Side-chain changes in a minibinder against a bacterial PIN domain protein

The starting design was a 92-residue minibinder that laid two helices against a bacterial PIN domain-containing protein. All structures and changes in binding described here were predicted by computer, not measured in the lab.

Target sequence: MIVYLDTSSLVKLYVEEAGSAAVKDIAQSATVIAASKIASAEARAAFVRKQREDGFPIKALRKVVEDLDRDWENYFIIEVTDGIIRTAGDIAEKYLLKGFDSIHIASAVNLKSKIRGEVYFSSADAKLNRAAGKEGIKVL

Starting design: SNLPPEQMTEEQEHERLVKQVIRRALKKLRGKVKQLEKASGKEPKKVRDLAEKLIKIVKEFEKEYGGDMDKDESADLQDILKKFRELAKANQ

A model of the two together, with the target as the first chain:
Amino acid sequence: MIVYLDTSSLVKLYVEEAGSAAVKDIAQSATVIAASKIASAEARAAFVRKQREDGFPIKALRKVVEDLDRDWENYFIIEVTDGIIRTAGDIAEKYLLKGFDSIHIASAVNLKSKIRGEVYFSSADAKLNRAAGKEGIKVL
Amino acid sequence: SNLPPEQMTEEQEHERLVKQVIRRALKKLRGKVKQLEKASGKEPKKVRDLAEKLIKIVKEFEKEYGGDMDKDESADLQDILKKFRELAKANQ
Repeated sequence: MIVYLDTSSLVKLYVEEAGSAAVKDIAQSATVIAASKIASAEARAAFVRKQREDGFPIKALRKVVEDLDRDWENYFIIEVTDGIIRTAGDIAEKYLLKGFDSIHIASAVNLKSKIRGEVYFSSADAKLNRAAGKEGIKVL
Repeated sequence: SNLPPEQMTEEQEHERLVKQVIRRALKKLRGKVKQLEKASGKEPKKVRDLAEKLIKIVKEFEKEYGGDMDKDESADLQDILKKFRELAKANQ
């Protein structure tokens, strides 16, 4: 199973929150975990927000960032090319999505178009899951 | 390929991405072998259950991508499959 994780799902692998168990099960079953390169910046921003909201120690924040950095070399990272940016613009208009959300959909579509077999999409956002489904990507 | 993605033909880009899928999958599966080898005997039910799940995953991956593997990649996948079977048996 090749799984594309948007940033909302990726973060759940590193910070315990609602849905973390389900995403960890998905990651364990996947043969390839794919993500956009923008997820590096988005995840780090999300970790800081969670640290402020939950009040966990700075050392725990550093550990989470180190864990993501270590795992990053094992993920299938999709570059943000000019082609993906143009597709994301079309996706944003079609589904009324925010810019970075549209990059996630465009990246998953790009991956599906260029490989054999199924690409699965994992997100905590119902709008993104609906858009992925309409693009012919199986939603987890 | 040494070419930047923007300068590759469509077929060259497809072949490169499929190779990356196979390489990432083999690396991840080999990591699972190492993880289960460390836990073998210590957590026998957990190792057995996960090894059996991973056997199914390897077989599905072989069905989908086996035709795209070179000889060394195919041999690596078969060795991985053999190791998961041995782990499942040893932790019965």

The binder's first helix made most of the contacts, setting Leu17, Gln20 and Val21 against Phe76 on a target strand. Its second helix rested Ile57 and Phe61 on the target's Ser29 and Thr31. Each step made one change to the template, meaning the best design up to that point.

The first step was Glu13→Leu in the first helix, where the glutamate had lain against target Lys114 and formed a salt bridge with it. Against the template, the variant lost on predicted affinity. It could not be placed reliably on the target, so the missing charge pair was only a possible cause.

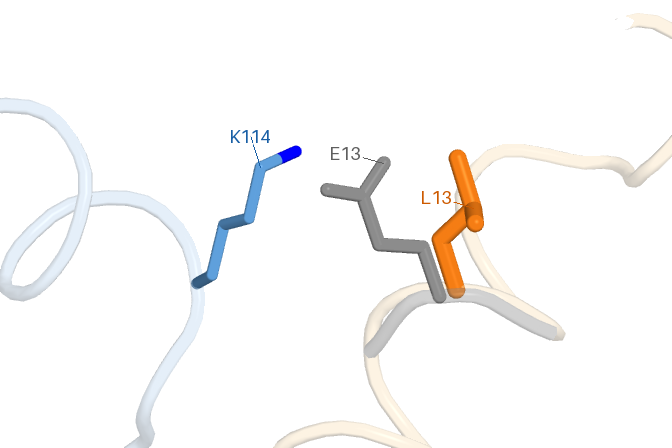
Glu13→Leu beside target Lys114, with the old side chain in gray, the new one in orange and the target in blue. Each close-up shows one of several predicted models, with close polar atoms joined by dashes; only those that persist from model to model count as bonds in the text.

Next came Arg24→Leu, replacing a first-helix arginine that had hydrogen-bonded to the backbone of target Glu73. This change was predicted to render the binder far more potent at binding, and the variant became the template. The leucine settled against target Asn74 and Phe76. A compact hydrophobic group probably gained more by covering the aromatic ring than a flexible, charged one had from its hydrogen bond.

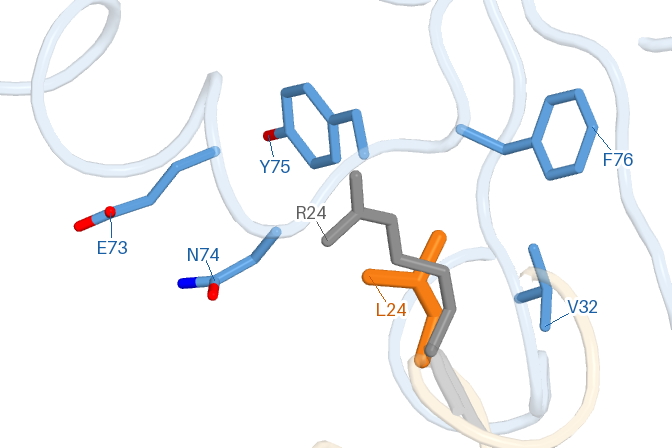
Arg24→Leu with target Val32, Glu73, Asn74, Tyr75 and Phe76.

Glu13→Leu was then tried on the new template, where the glutamate still leaned on target Lys114. The modelled complex bound far less tightly. Leu13 touched target Phe76 and Lys114, but the binder's His14, Val21 and Ala25 lost their packing against target Ile115, Ile2 and Thr31, respectively. Leucine had now fared worse in both backgrounds, suggesting that an acidic residue near the lysine helped to position the helix.

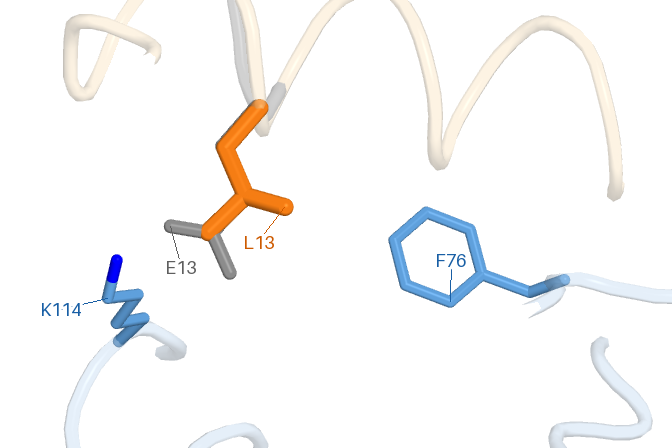
Glu13→Leu near target Phe76 and Lys114, with the previous binder overlaid on the new pose.

Leu17→Asp put a charge where the first helix had met target Phe76 and Lys114. The binder bearing it performed about like the template in the prediction, and leucine was kept. Asp17 still touched Phe76, while both it and binder Glu13 lacked the earlier packing against Lys114. A new contact between binder Leu24 and target Val32 may have offset the loss.

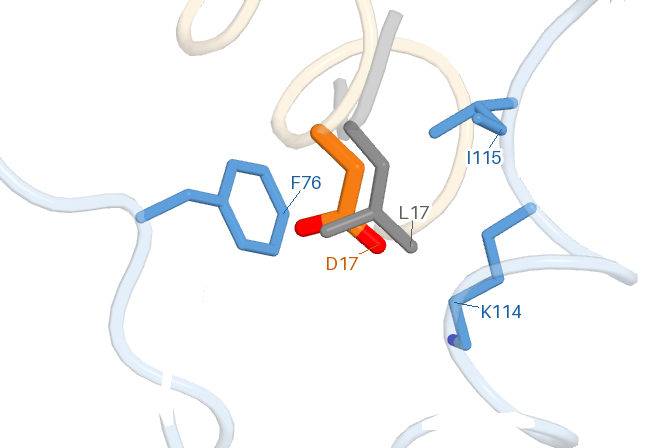
Leu17→Asp with target Phe76, Lys114 and Ile115.

In the second helix, Leu50→Asn replaced a side chain that had only grazed target Gln28. Predicted affinity was roughly maintained, and the template stood. The asparagine found no lasting partner on the target, but there had apparently been little to lose.

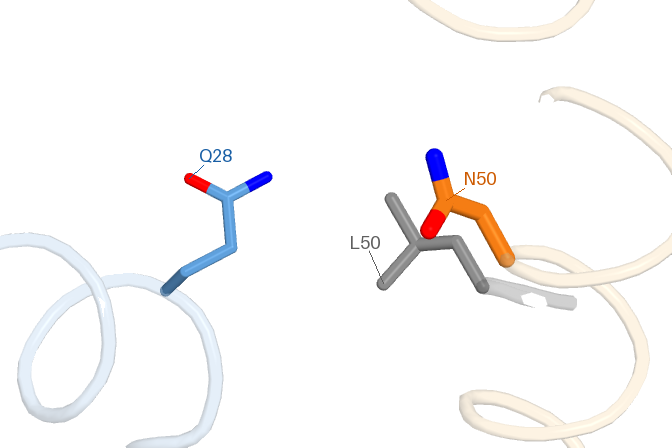
Leu50→Asn beside target Gln28.

Ser1→Arg altered the loop at the binder's amino terminus, where the serine had no regular contact with the target. The variant essentially tied on computed affinity and was set aside. The arginine did not engage the target either, and the loss of packing between binder His14 and target Ile115 carried no evident cost.

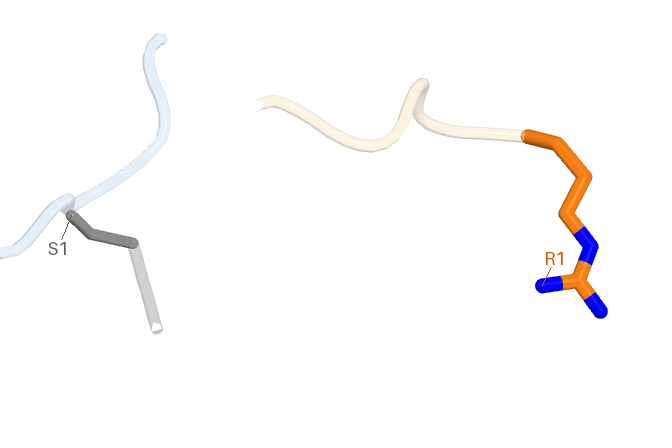
Ser1→Arg, with the previous binder overlaid on the new pose and no target residue close enough to draw.

Ala25→Leu enlarged a first-helix residue that sat against target Thr31. The prediction made this binder far less potent at binding than the template. Leu25 still met Thr31, but the binder's His14 and Ile57 came away from target Ile115 and Ser29, and its Glu64 traded a hydrogen bond to target Gly117 for one to Arg116. The site probably had room only for a small side chain, so extra bulk disturbed the seating of both helices.

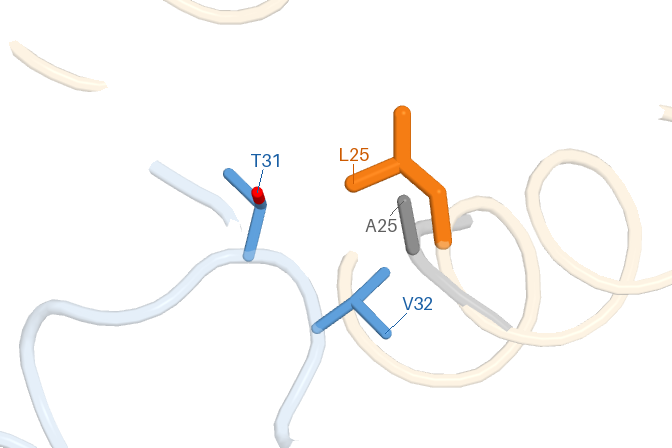
Ala25→Leu with target Thr31 and Val32.

Lys59→Glu reversed a second-helix charge that had no persistent partner on the target. The resulting complex was expected to bind about as tightly as the template, which was retained. Glu59 also stayed out of the interface, which probably explained the tolerance, although binder Asp68 gained packing against target Arg116.

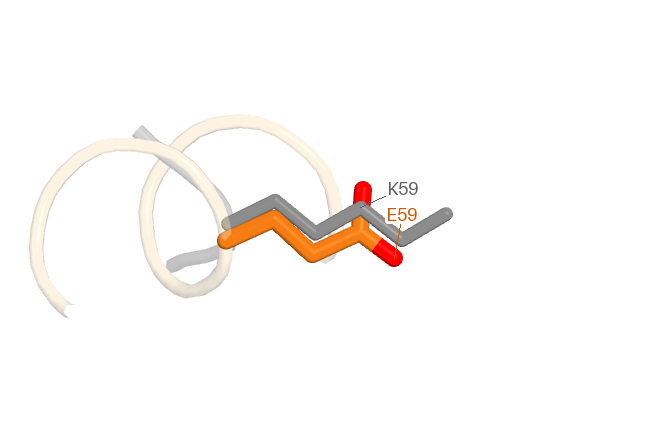
Lys59→Glu, with no target residue near enough to show.

Glu64→His changed a second-helix residue that had touched target Gly117 and hydrogen-bonded to its backbone. In the model, this binder performed much like the template, and the change was not kept. The histidine preserved the contact without the hydrogen bond, and binder Asp68 again settled against target Arg116. That hydrogen bond thus seemed dispensable.

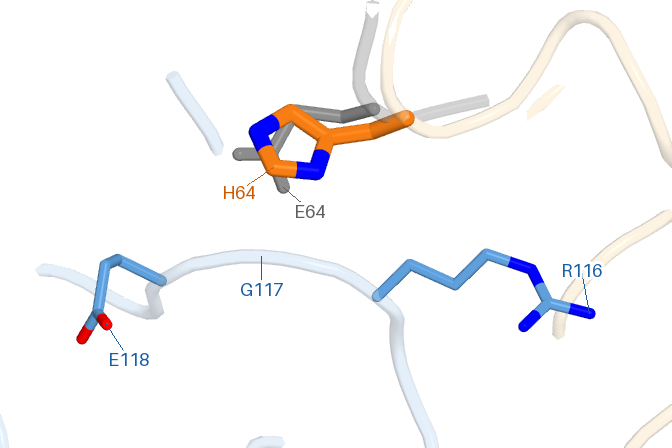
Glu64→His with target Arg116, Gly117 and Glu118.

Lys32→Tyr followed, at a first-helix position that lay against target Gln28. Predicted affinity improved, and the change was carried forward. The tyrosine stayed on Gln28, while binder Lys27 gained packing with target Asn74, and binder Lys53 gained a hydrogen bond to target Gln28 and packing with Ser29. The ring may have helped by seating this end of the interface more snugly.

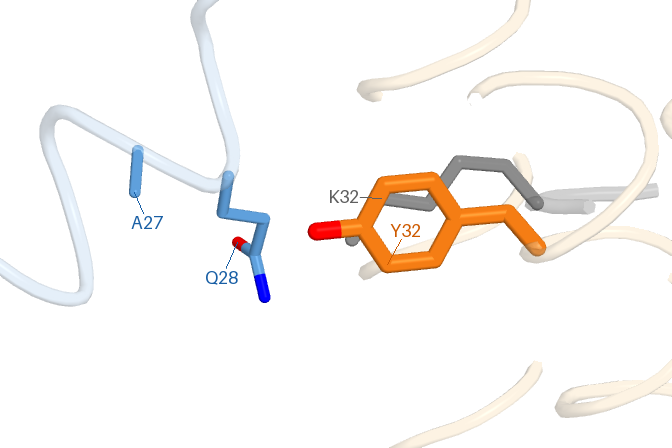
Lys32→Tyr with target Ala27 and Gln28.

Tyr65→Ser removed a second-helix side chain that had rested on target Arg116 and hydrogen-bonded to its backbone. The variant won on predicted affinity and became the template. The serine made no lasting target contact, but Arg116 exchanged its salt bridge with binder Asp68 for one with binder Glu11 and also met binder His14. Removing the ring plausibly freed the arginine to take a better position against the first helix.

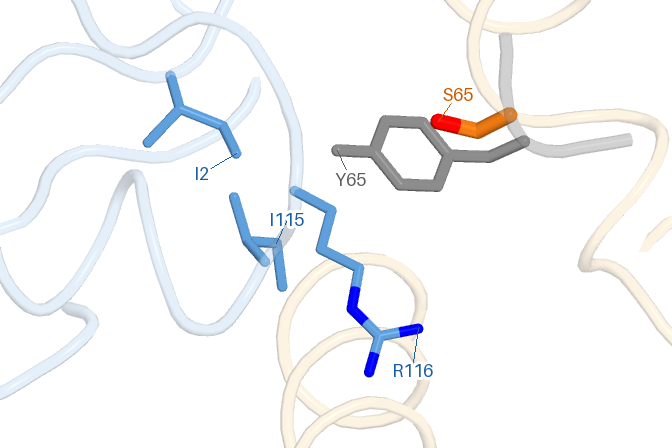
Tyr65→Ser with target Ile2, Ile115 and Arg116.

His14→Val replaced a first-helix residue that had hydrogen-bonded to the backbone of target Lys114 and touched Ile115 and Arg116. The change was computed to leave the binder less potent at binding than the template. Valine reached only Lys114, which binder Glu13 no longer lay against, and target Arg116 switched from binder Glu11 back to Asp68. The short, nonpolar side chain probably lacked both the reach and the hydrogen bonding to hold this stretch of the target.

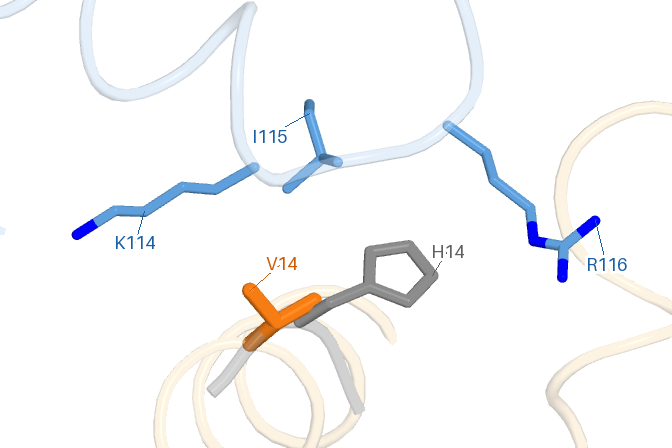
His14→Val with target Lys114, Ile115 and Arg116.

Asp68→Lys reversed the charge of a second-helix residue that, in the current template, had no stable hold on the target. The modelled complex bound about as tightly as before, and aspartate was kept. The lysine found no partner either, consistent with target Arg116 now being paired with binder Glu11.

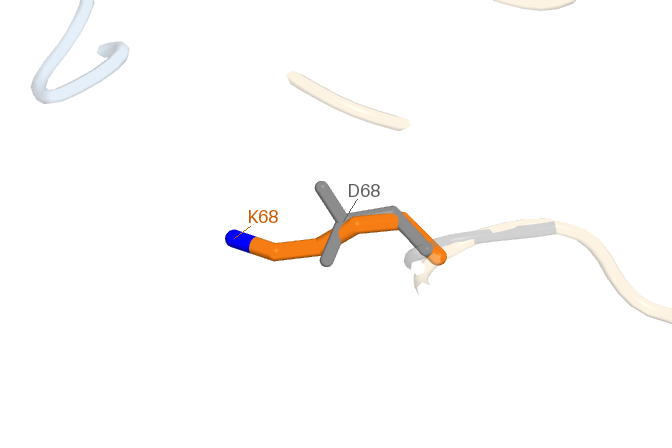
Asp68→Lys, with no target residue within drawing distance.

Val18→Tyr placed a ring where the first helix had just brushed target Ile115. This binder was predicted to underperform the template. The tyrosine lay against Ile115 and hydrogen-bonded to the backbone of target Arg116, but binder Glu11 lost its salt bridge as that arginine returned to Asp68, and the binder's Glu13 and His14 lost packing. The new contacts apparently displaced more useful ones.

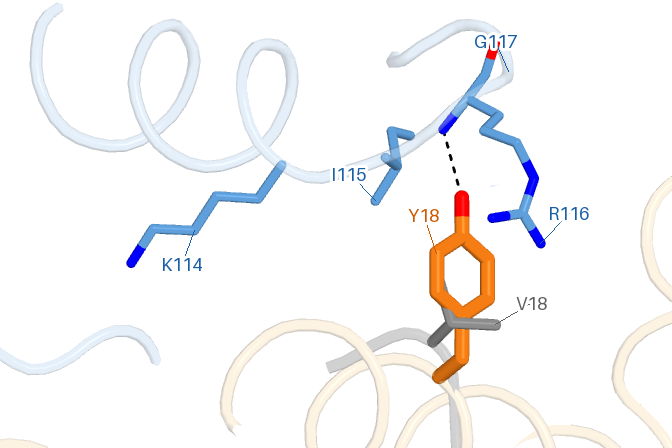
Val18→Tyr with target Lys114, Ile115, Arg116 and Gly117.

Leu24→Pro changed the first-helix residue lying against target Asn74 and Phe76. Predicted affinity worsened greatly, and leucine stayed. No trustworthy bound arrangement emerged. Proline lacks the backbone NH that a helix needs for hydrogen bonding, so it probably distorted the helix as well as removing the leucine's packing.

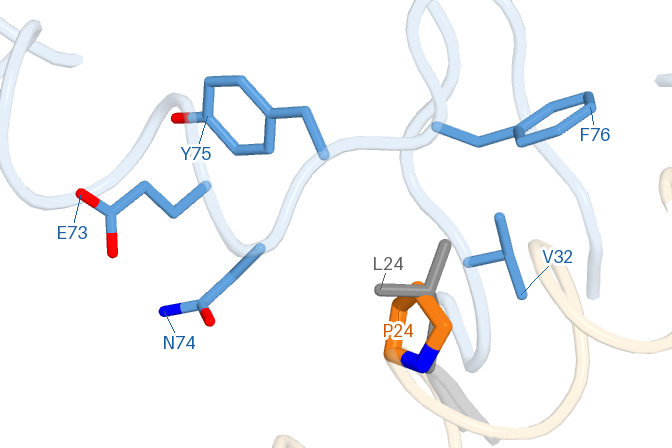
Leu24→Pro with target Val32, Glu73, Asn74, Tyr75 and Phe76.

Val18→Arg returned to the valine in light contact with target Ile115. Against the template, the variant lost on computed affinity. Arg18 pressed its positive charge close to target Arg116, which again left binder Glu11 for Asp68, and binder His14 lost its hydrogen bond and its contact with Ile115. Repulsion may have contributed, but since neutral tyrosine had also fared worse, crowding was the likelier shared cause.

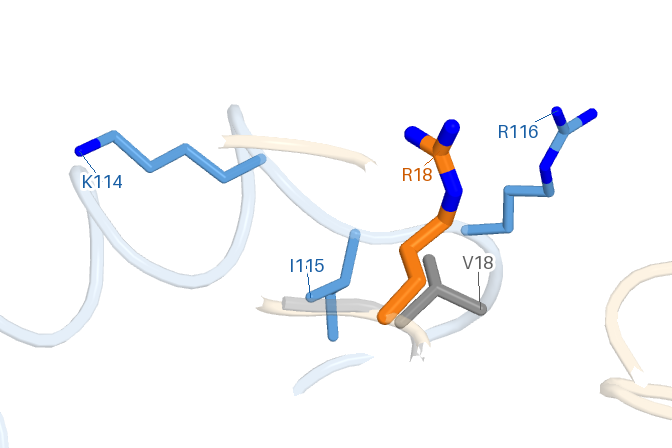
Val18→Arg with target Lys114, Ile115 and Arg116.

The best design overall combined Arg24→Leu, Lys32→Tyr and Tyr65→Ser. It was predicted to bind far better than the starting design, with a confidently modelled interface.

Final design: SNLPPEQMTEEQEHERLVKQVIRLALKKLRGYVKQLEKASGKEPKKVRDLAEKLIKIVKEFEKESGGDMDKDESADLQDILKKFRELAKANQ

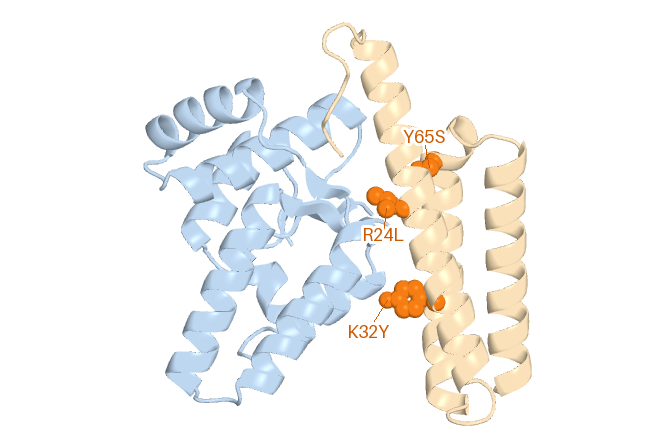
The final complex, with the target in pale blue, the binder in pale orange and the side chains that differ from the start as orange spheres.

Taken together, the predictions favored a binder with an unbroken first helix and hydrophobic cover for target Phe76. Leucine at position 24 gave the largest gain, alongside Val21 and Leu17, although position 17 tolerated aspartate. Against target Lys114 to Arg116, the preferred binder face was polar, with Glu11 and Glu13 forming salt bridges and His14 bonding to the backbone. Small side chains were favored at binder positions 18, 25 and 65, and tyrosine at 32, although its own contact did not persist in the final model. The binder's Lys27, Lys28 and Lys53 supplied further hydrogen bonds, and Ile57 and Phe61 further packing, but none of these was varied. What the predictions disfavored was added bulk at 18 or 25, nonpolar replacements for Glu13 or His14, and proline at 24.